Mutational analysis of a nanobody designed against Sm protein F

The target was the eukaryotic Sm protein F: MSTFVPVNPTPFLHGLTGKPVMVKLKWGQEYKGFLVSVDSYMNLQLANTEEFVDGTSAGTLGEVLIRCNNVLYIRGIDEE

The starting binder was a nanobody, numbered sequentially along its chain: DVQLQESGGGSVQAGGSLTLSCTASGLTSGKPFTGWYRQAPGKERELIATIGGGDSITYKDSVQGRFIITRDNTGDNTKSTVTLQMNRLKPEDTAVYYCNTAQPGRTRMTWGQGTRVTVSS

The predicted pose of the binder on its target:
Amino acid sequence: MSTFVPVNPTPFLHGLTGKPVMVKLKWGQEYKGFLVSVDSYMNLQLANTEEFVDGTSAGTLGEVLIRCNNVLYIRGIDEE
Amino acid sequence: DVQLQESGGGSVQAGGSLTLSCTASGLTSGKPFTGWYRQAPGKERELIATIGGGDSITYKDSVQGRFIITRDNTGDNTKSTVTLQMNRLKPEDTAVYYCNTAQPGRTRMTWGQGTRVTVSS
């Protein structure tokens, strides 16, 4: 009898909850904001969000929901 | 510089209520993003509630339905007061509570010394 526990990215994402993050989409846009929740499908809810296109701010969006299938990566960013 | 002060903590028996305040000054917008966090002994600080510049509100599942976050609008864009009304408190709510306030487009986090909440069974 063998048992294994699959590695789950959820602890990484939950560890970022409440912290500033940068989310890059597969389509090139980047979003900087606070990660306020992660659902069971790993969709991301950001607050205080700024959008960047080609490294240039495209404006503030406030609260944003990002579906997981659009995410290239998410990373924590340092507090200033 | 933004300055933050939490207040309103104390001791209460399970089932009781407390109201916390987060006062921020040095702002350029009177409606910044504000998050309430808590840290229990030996644990990491966790986000429990937020209110955004458009007054959108998010709660962690463990507090939803029991905690109410509100913002007092005073007309003074340099200051913001956000309250957290905590009802039906449980011993597991025992922690130091902190707020964080950030202006639009900023991710700078400022922490005060916090306000202690103790819930006894």

All structures and binding changes described here were predicted by a computational model, and none was observed experimentally.

When S56->G was put into CDR2 of the binder, predicted affinity held about level. The serine had formed a hydrogen bond to target E63, and the glycine reached the same residue through its backbone, which suggested that the hydroxyl was dispensable. The starting sequence remained the working design.

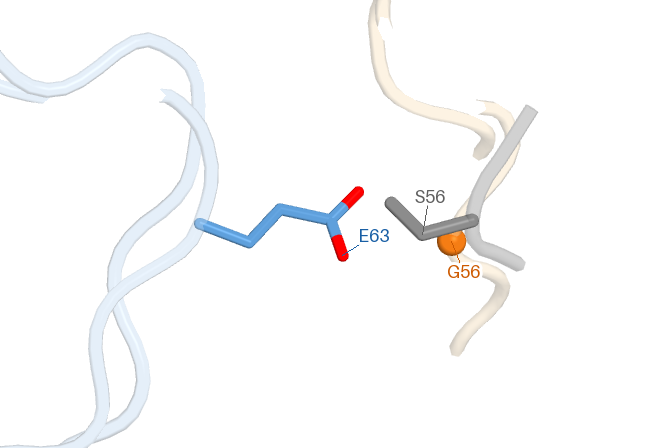
S56->G beside target E63, with the old side chain in gray, the new one in orange and target residues in blue, as in all the close-ups. Only one of the repeated predictions is pictured each time, with dashes for its possible hydrogen bonds; the discussion ignores those that don't recur across predictions.

Together, the CDR2 mutations G53->P, G54->D and S56->H left the nanobody a stronger predicted binder. Neither glycine had touched the target consistently. P53 now grazed target N48, D54 found no lasting partner, and H56 lay against target E63 in place of the hydrogen bond. Elsewhere, binder G105 gained a backbone hydrogen bond to target N48, while binder F33 lost contact with target V36. Replacing flexible glycines may have steadied the loop, but no single mutation could be credited. This variant became the working design.

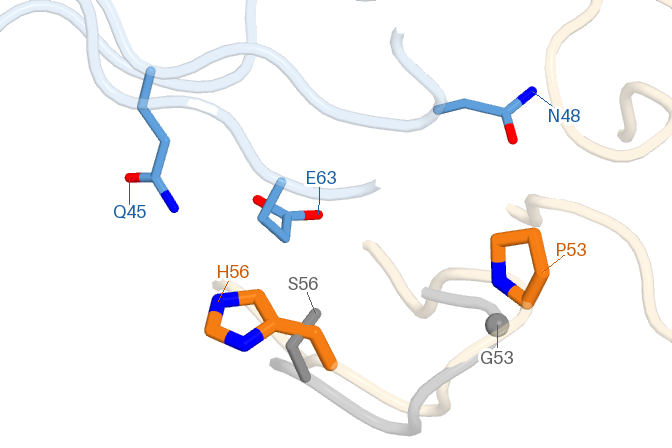
S56->H and G53->P with target Q45, N48 and E63.

P53->S was tried next, and binding dropped in the model. Serine lost the proline's faint contact with target N48. So marginal a contact hardly explained the result, which may instead have reflected the loop's backbone preferences. P53 was retained.

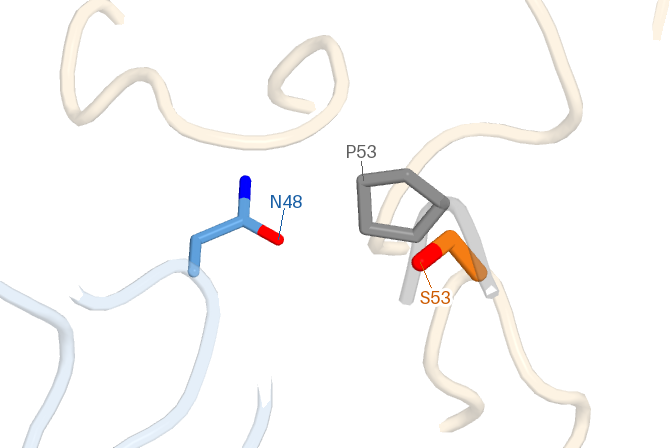
P53->S near target N48.

The combination of P53->A and T58->I in CDR2 with M109->K in CDR3 was predicted to hinder binding severely. The model could not place this variant reliably, so its contacts were unknown. Previously, P53 had brushed target N48, T58 had skimmed target V36, Q45 and E63, and M109 had rested against target P20, F34 and E79. Burying a lysine charge against proline and phenylalanine could have been costly, although the mutations were not separated here. None was kept.

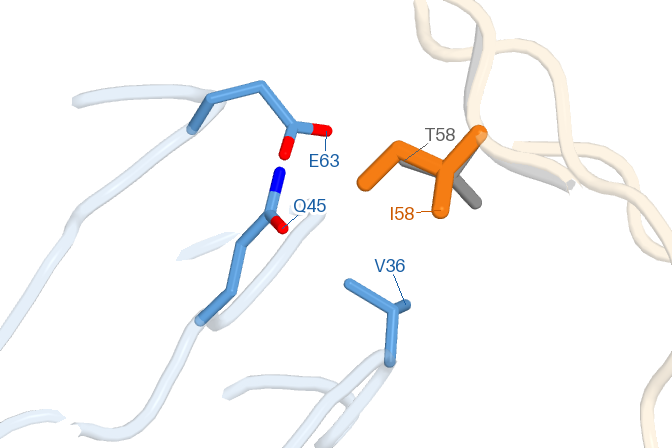
T58->I with target V36, Q45 and E63, the variant laid onto the earlier design's pose.

With F33->Q in CDR1 and R106->Y and T107->I in CDR3, predicted affinity fell sharply. No dependable binding pose emerged. In the working design, binder F33 had contacted target F34, A47 and N48, the R106 backbone had bonded to target N48, and T107 had lain across target P20, K32, G33, F34 and I77. Exchanging an aromatic ring for a polar amide probably suited this surface poorly, but any of the mutations could have contributed, and all were discarded.

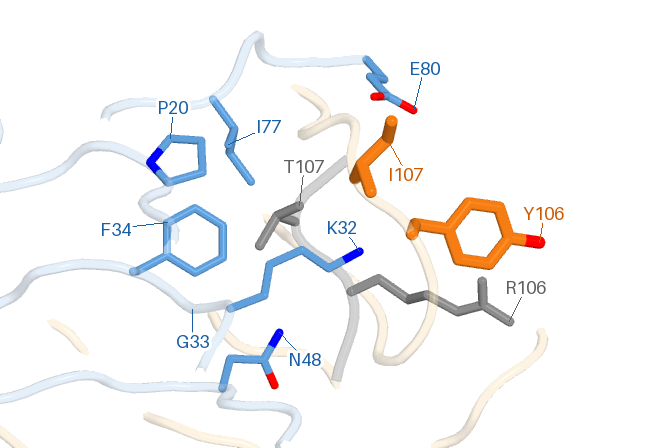
T107->I and R106->Y with target P20, K32, G33, F34, N48, I77 and E80, the variant laid onto the earlier design's pose.

F33->I, P53->Y and M109->A together made a far weaker predicted binder, again without a trustworthy pose. Binder F33 and M109 had both touched target F34, so shrinking them may have uncovered its ring, while tyrosine added bulk where P53 had only just reached target N48. The individual effects could not be resolved, and the working design stood.

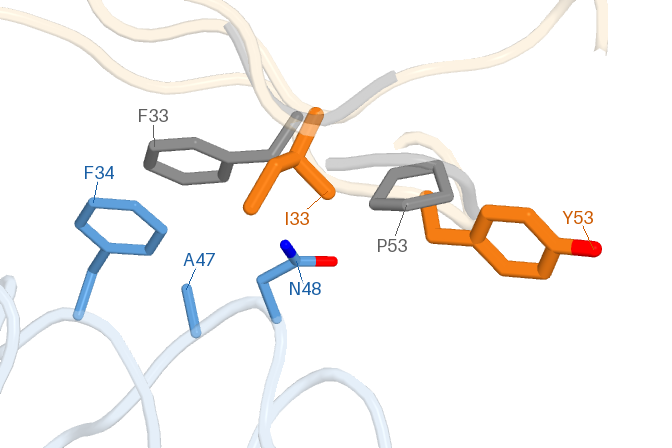
F33->I and P53->Y with target F34, A47 and N48, the variant laid onto the earlier design's pose.

F33->Y was tested alone, and modelled binding declined. Tyrosine met the same target residues as phenylalanine, namely F34, A47 and N48, so the contacts did not explain the loss. The added hydroxyl may have given up water without finding a hydrogen-bonding partner. Phenylalanine was kept.

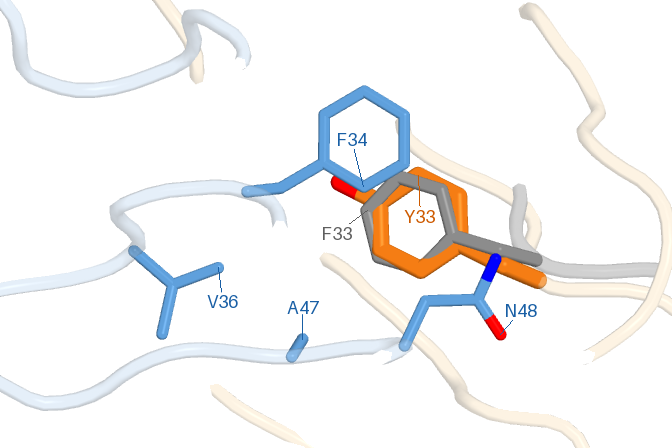
F33->Y with target F34, V36, A47 and N48.

In CDR3, Q103->P was predicted to help binding. Both residues formed a backbone hydrogen bond to target N48, an interaction that proline can support by accepting through its carbonyl. With the contact unchanged, a plausible explanation was that the ring held the loop closer to its bound shape. The mutation was carried into the working design.

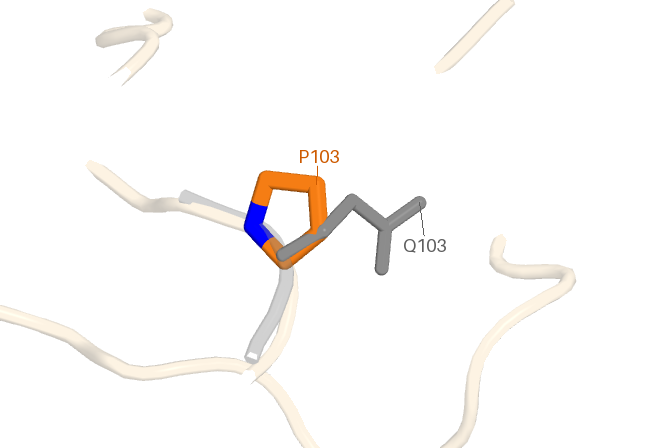
Q103->P, with no target residue close enough to be drawn.

When R108->W was introduced into CDR3, predicted affinity fell steeply. The arginine had lain against target E80, and the tryptophan variant could not be positioned with confidence. A rigid, uncharged ring system was presumably a poor substitute for a flexible cation beside the target's acidic C-terminus. The mutation was dropped.

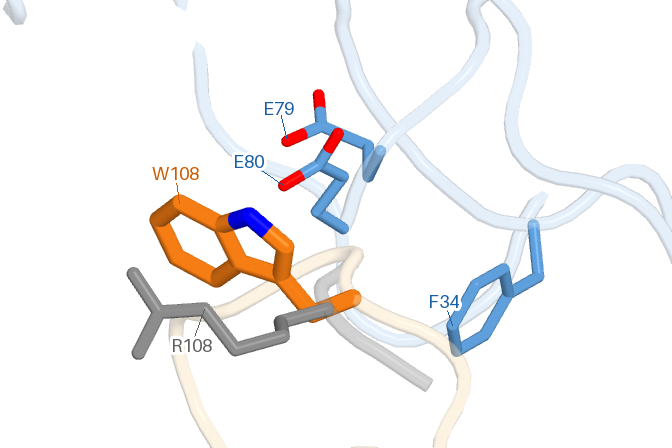
R108->W with target F34, E79 and E80, the variant laid onto the earlier design's pose.

R108->G left the nanobody a weaker binder in the model. Glycine only grazed target E79 and E80, where arginine had made fuller contact with E80. Since both a bulky and a minimal replacement had lost ground, the length and positive charge of arginine appeared to suit the site, and it was retained.

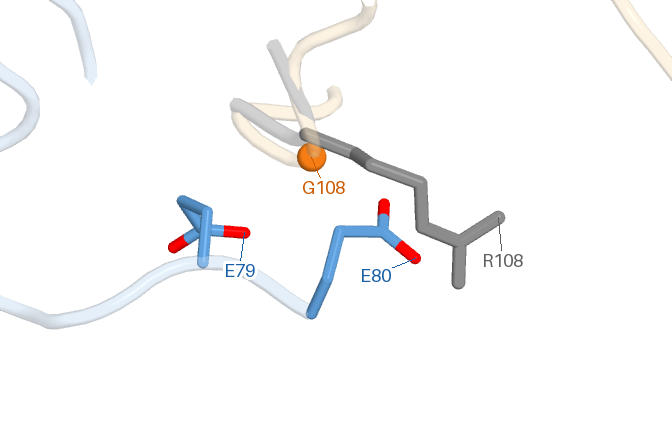
R108->G with target E79 and E80.

N100->M was tried at the base of CDR3, and modelled binding rose markedly. Asparagine had made no persistent contact with the target, whereas methionine reached target F34. Its long, pliable, nonpolar side chain was well suited to lie against an aromatic ring, and it probably extended the cover already given by binder F33, A102, T107 and M109. This variant became the working design.

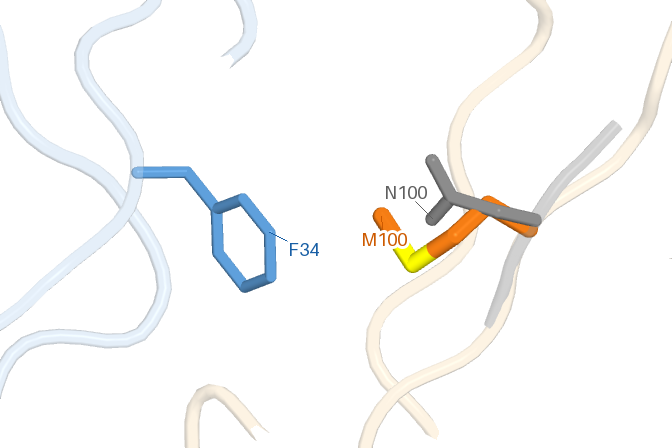
N100->M beside target F34.

For this binder, T107->R was roughly neutral in predicted binding. Threonine had contacted target P20, G33 and F34. Arginine kept P20 and F34, lost G33 and formed salt bridges with target E50 and E80, but it also lay against the like-charged target K32. Binder M109 additionally touched target E79. Attraction and repulsion may have largely cancelled, and the working design kept threonine.

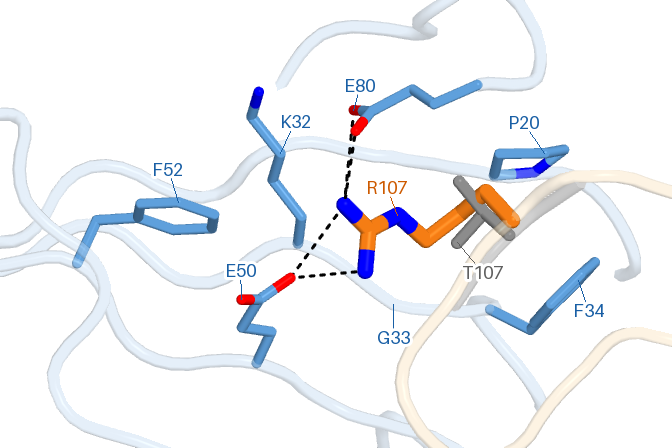
T107->R with target P20, K32, G33, F34, E50, F52 and E80.

On introducing A102->L into CDR3, predicted affinity dropped substantially. The alanine had sat against target F34, and with leucine the model found no convincing arrangement of the complex. A space that fitted a methyl group may have been too tight for the larger side chain, however hydrophobic. The mutation was not adopted.

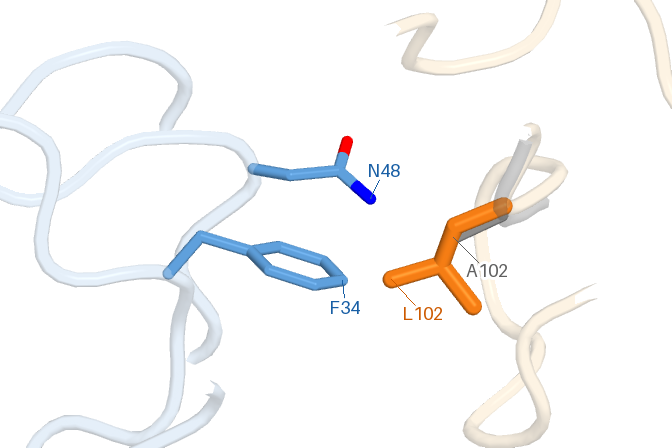
A102->L with target F34 and N48, the variant laid onto the earlier design's pose.

A102->T gave a weaker predicted binder. Threonine still touched target F34, and binder R106 gained a salt bridge to target E80, but this did not compensate. The smaller enlargement carried a smaller penalty than leucine had, consistent with a tight site, although the polar hydroxyl could also have contributed. Alanine stayed.

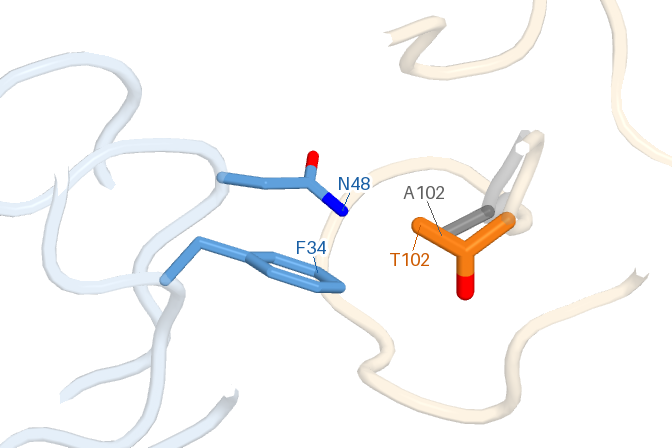
A102->T with target F34 and N48.

F33->I was then tried on its own, and binding fell in the model. Isoleucine maintained contact with target F34 and N48 but no longer reached A47. The loss came despite a new backbone hydrogen bond from binder T107 to target E80 and a contact between binder M109 and target E79. Taken with the tyrosine result, this suggested a preference for a flat, wholly nonpolar ring, and F33 was retained.

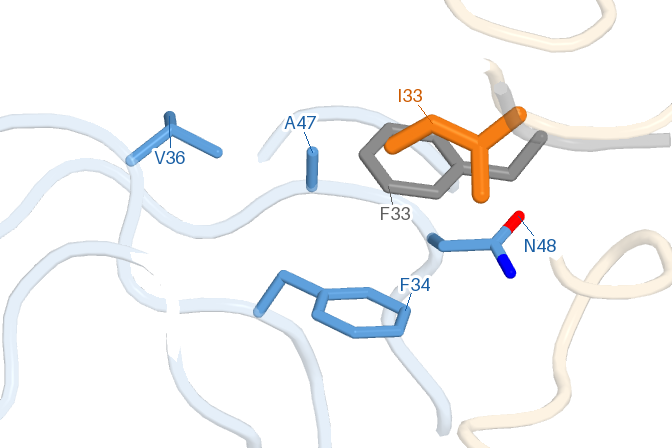
F33->I with target F34, V36, A47 and N48.

The reversion P53->G was predicted to be about neutral for binding. The light contact with target N48 disappeared, while binder M109 picked up target E79. Proline was therefore not essential in this background, and neither its rigidity nor its contact could readily account for the earlier loss with serine. The working design was unchanged.

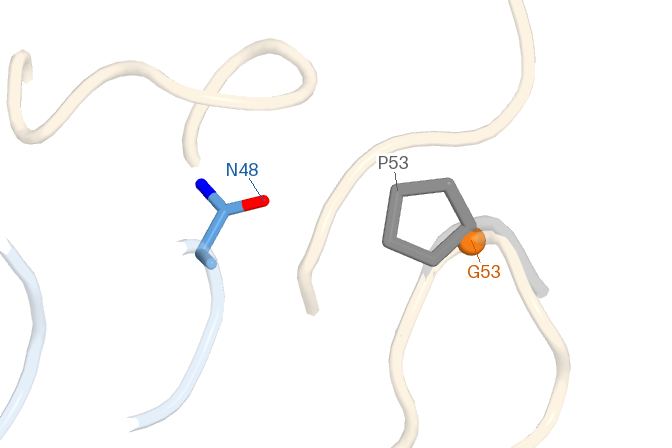
P53->G near target N48.

When T58->I was made alone, predicted affinity stayed about the same. Isoleucine settled against target V36, where threonine had only brushed V36, Q45 and E63. That hydrophobic gain may have been offset elsewhere, as binder D54 came close to the like-charged target E63 and binder R108 lost target E80. The mutation was not kept, but its tolerance here suggested that it had not driven the earlier decline alongside P53->A and M109->K.

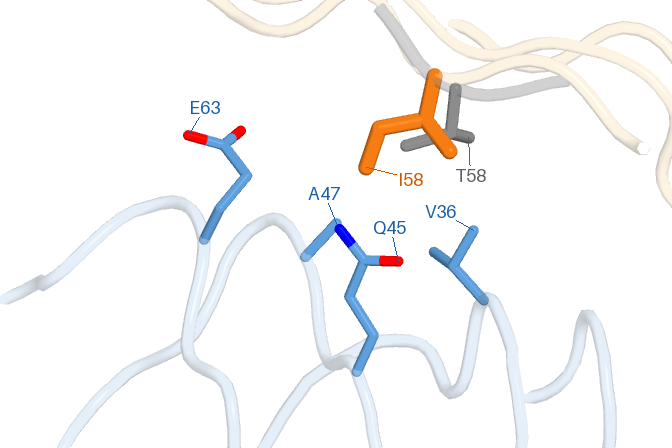
T58->I with target V36, Q45, A47 and E63.

The best design overall carried G53->P, G54->D, S56->H, N100->M and Q103->P. It was predicted to bind far better than the starting nanobody, with a confidently modelled interface.

Its sequence was: DVQLQESGGGSVQAGGSLTLSCTASGLTSGKPFTGWYRQAPGKERELIATIGPDDHITYKDSVQGRFIITRDNTGDNTKSTVTLQMNRLKPEDTAVYYCMTAPPGRTRMTWGQGTRVTVSS

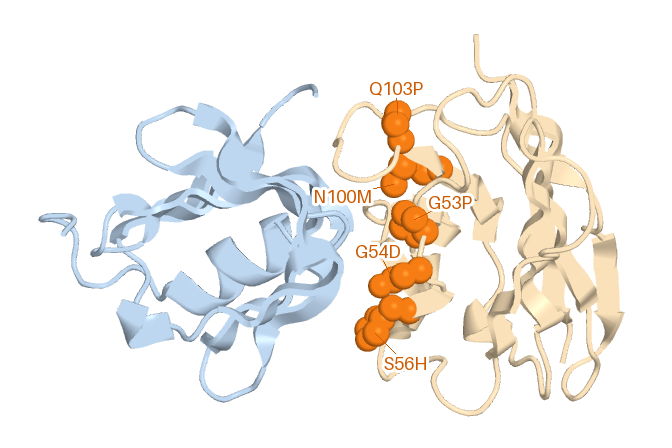
The final complex, with the target in pale blue, the binder in pale orange and side chains that differ from the start as orange spheres.

The predictions favored, above all, close and largely nonpolar coverage of target F34. This came from phenylalanine at binder position 33, a long hydrophobic methionine at 100 and a small alanine at 102, together with T107 and M109, which also covered target P20. Target N48 was held by backbone hydrogen bonds from binder P103, G105 and R106, with proline preferred to glutamine at 103. Positive side chains suited the acidic edge, where binder R106 formed a salt bridge with target E50 and R108 lay against target E80. Binder H56 met target E63, and framework residues Y37 and L47, which were never varied, contacted target G18, with L47 also reaching target V36.

The predictions disfavored tyrosine or isoleucine at binder position 33, serine at 53, enlargement of A102, and replacement of R108 by tryptophan or glycine. Added contacts brought no net predicted gain in the variants that also placed like charges near target K32 or E63.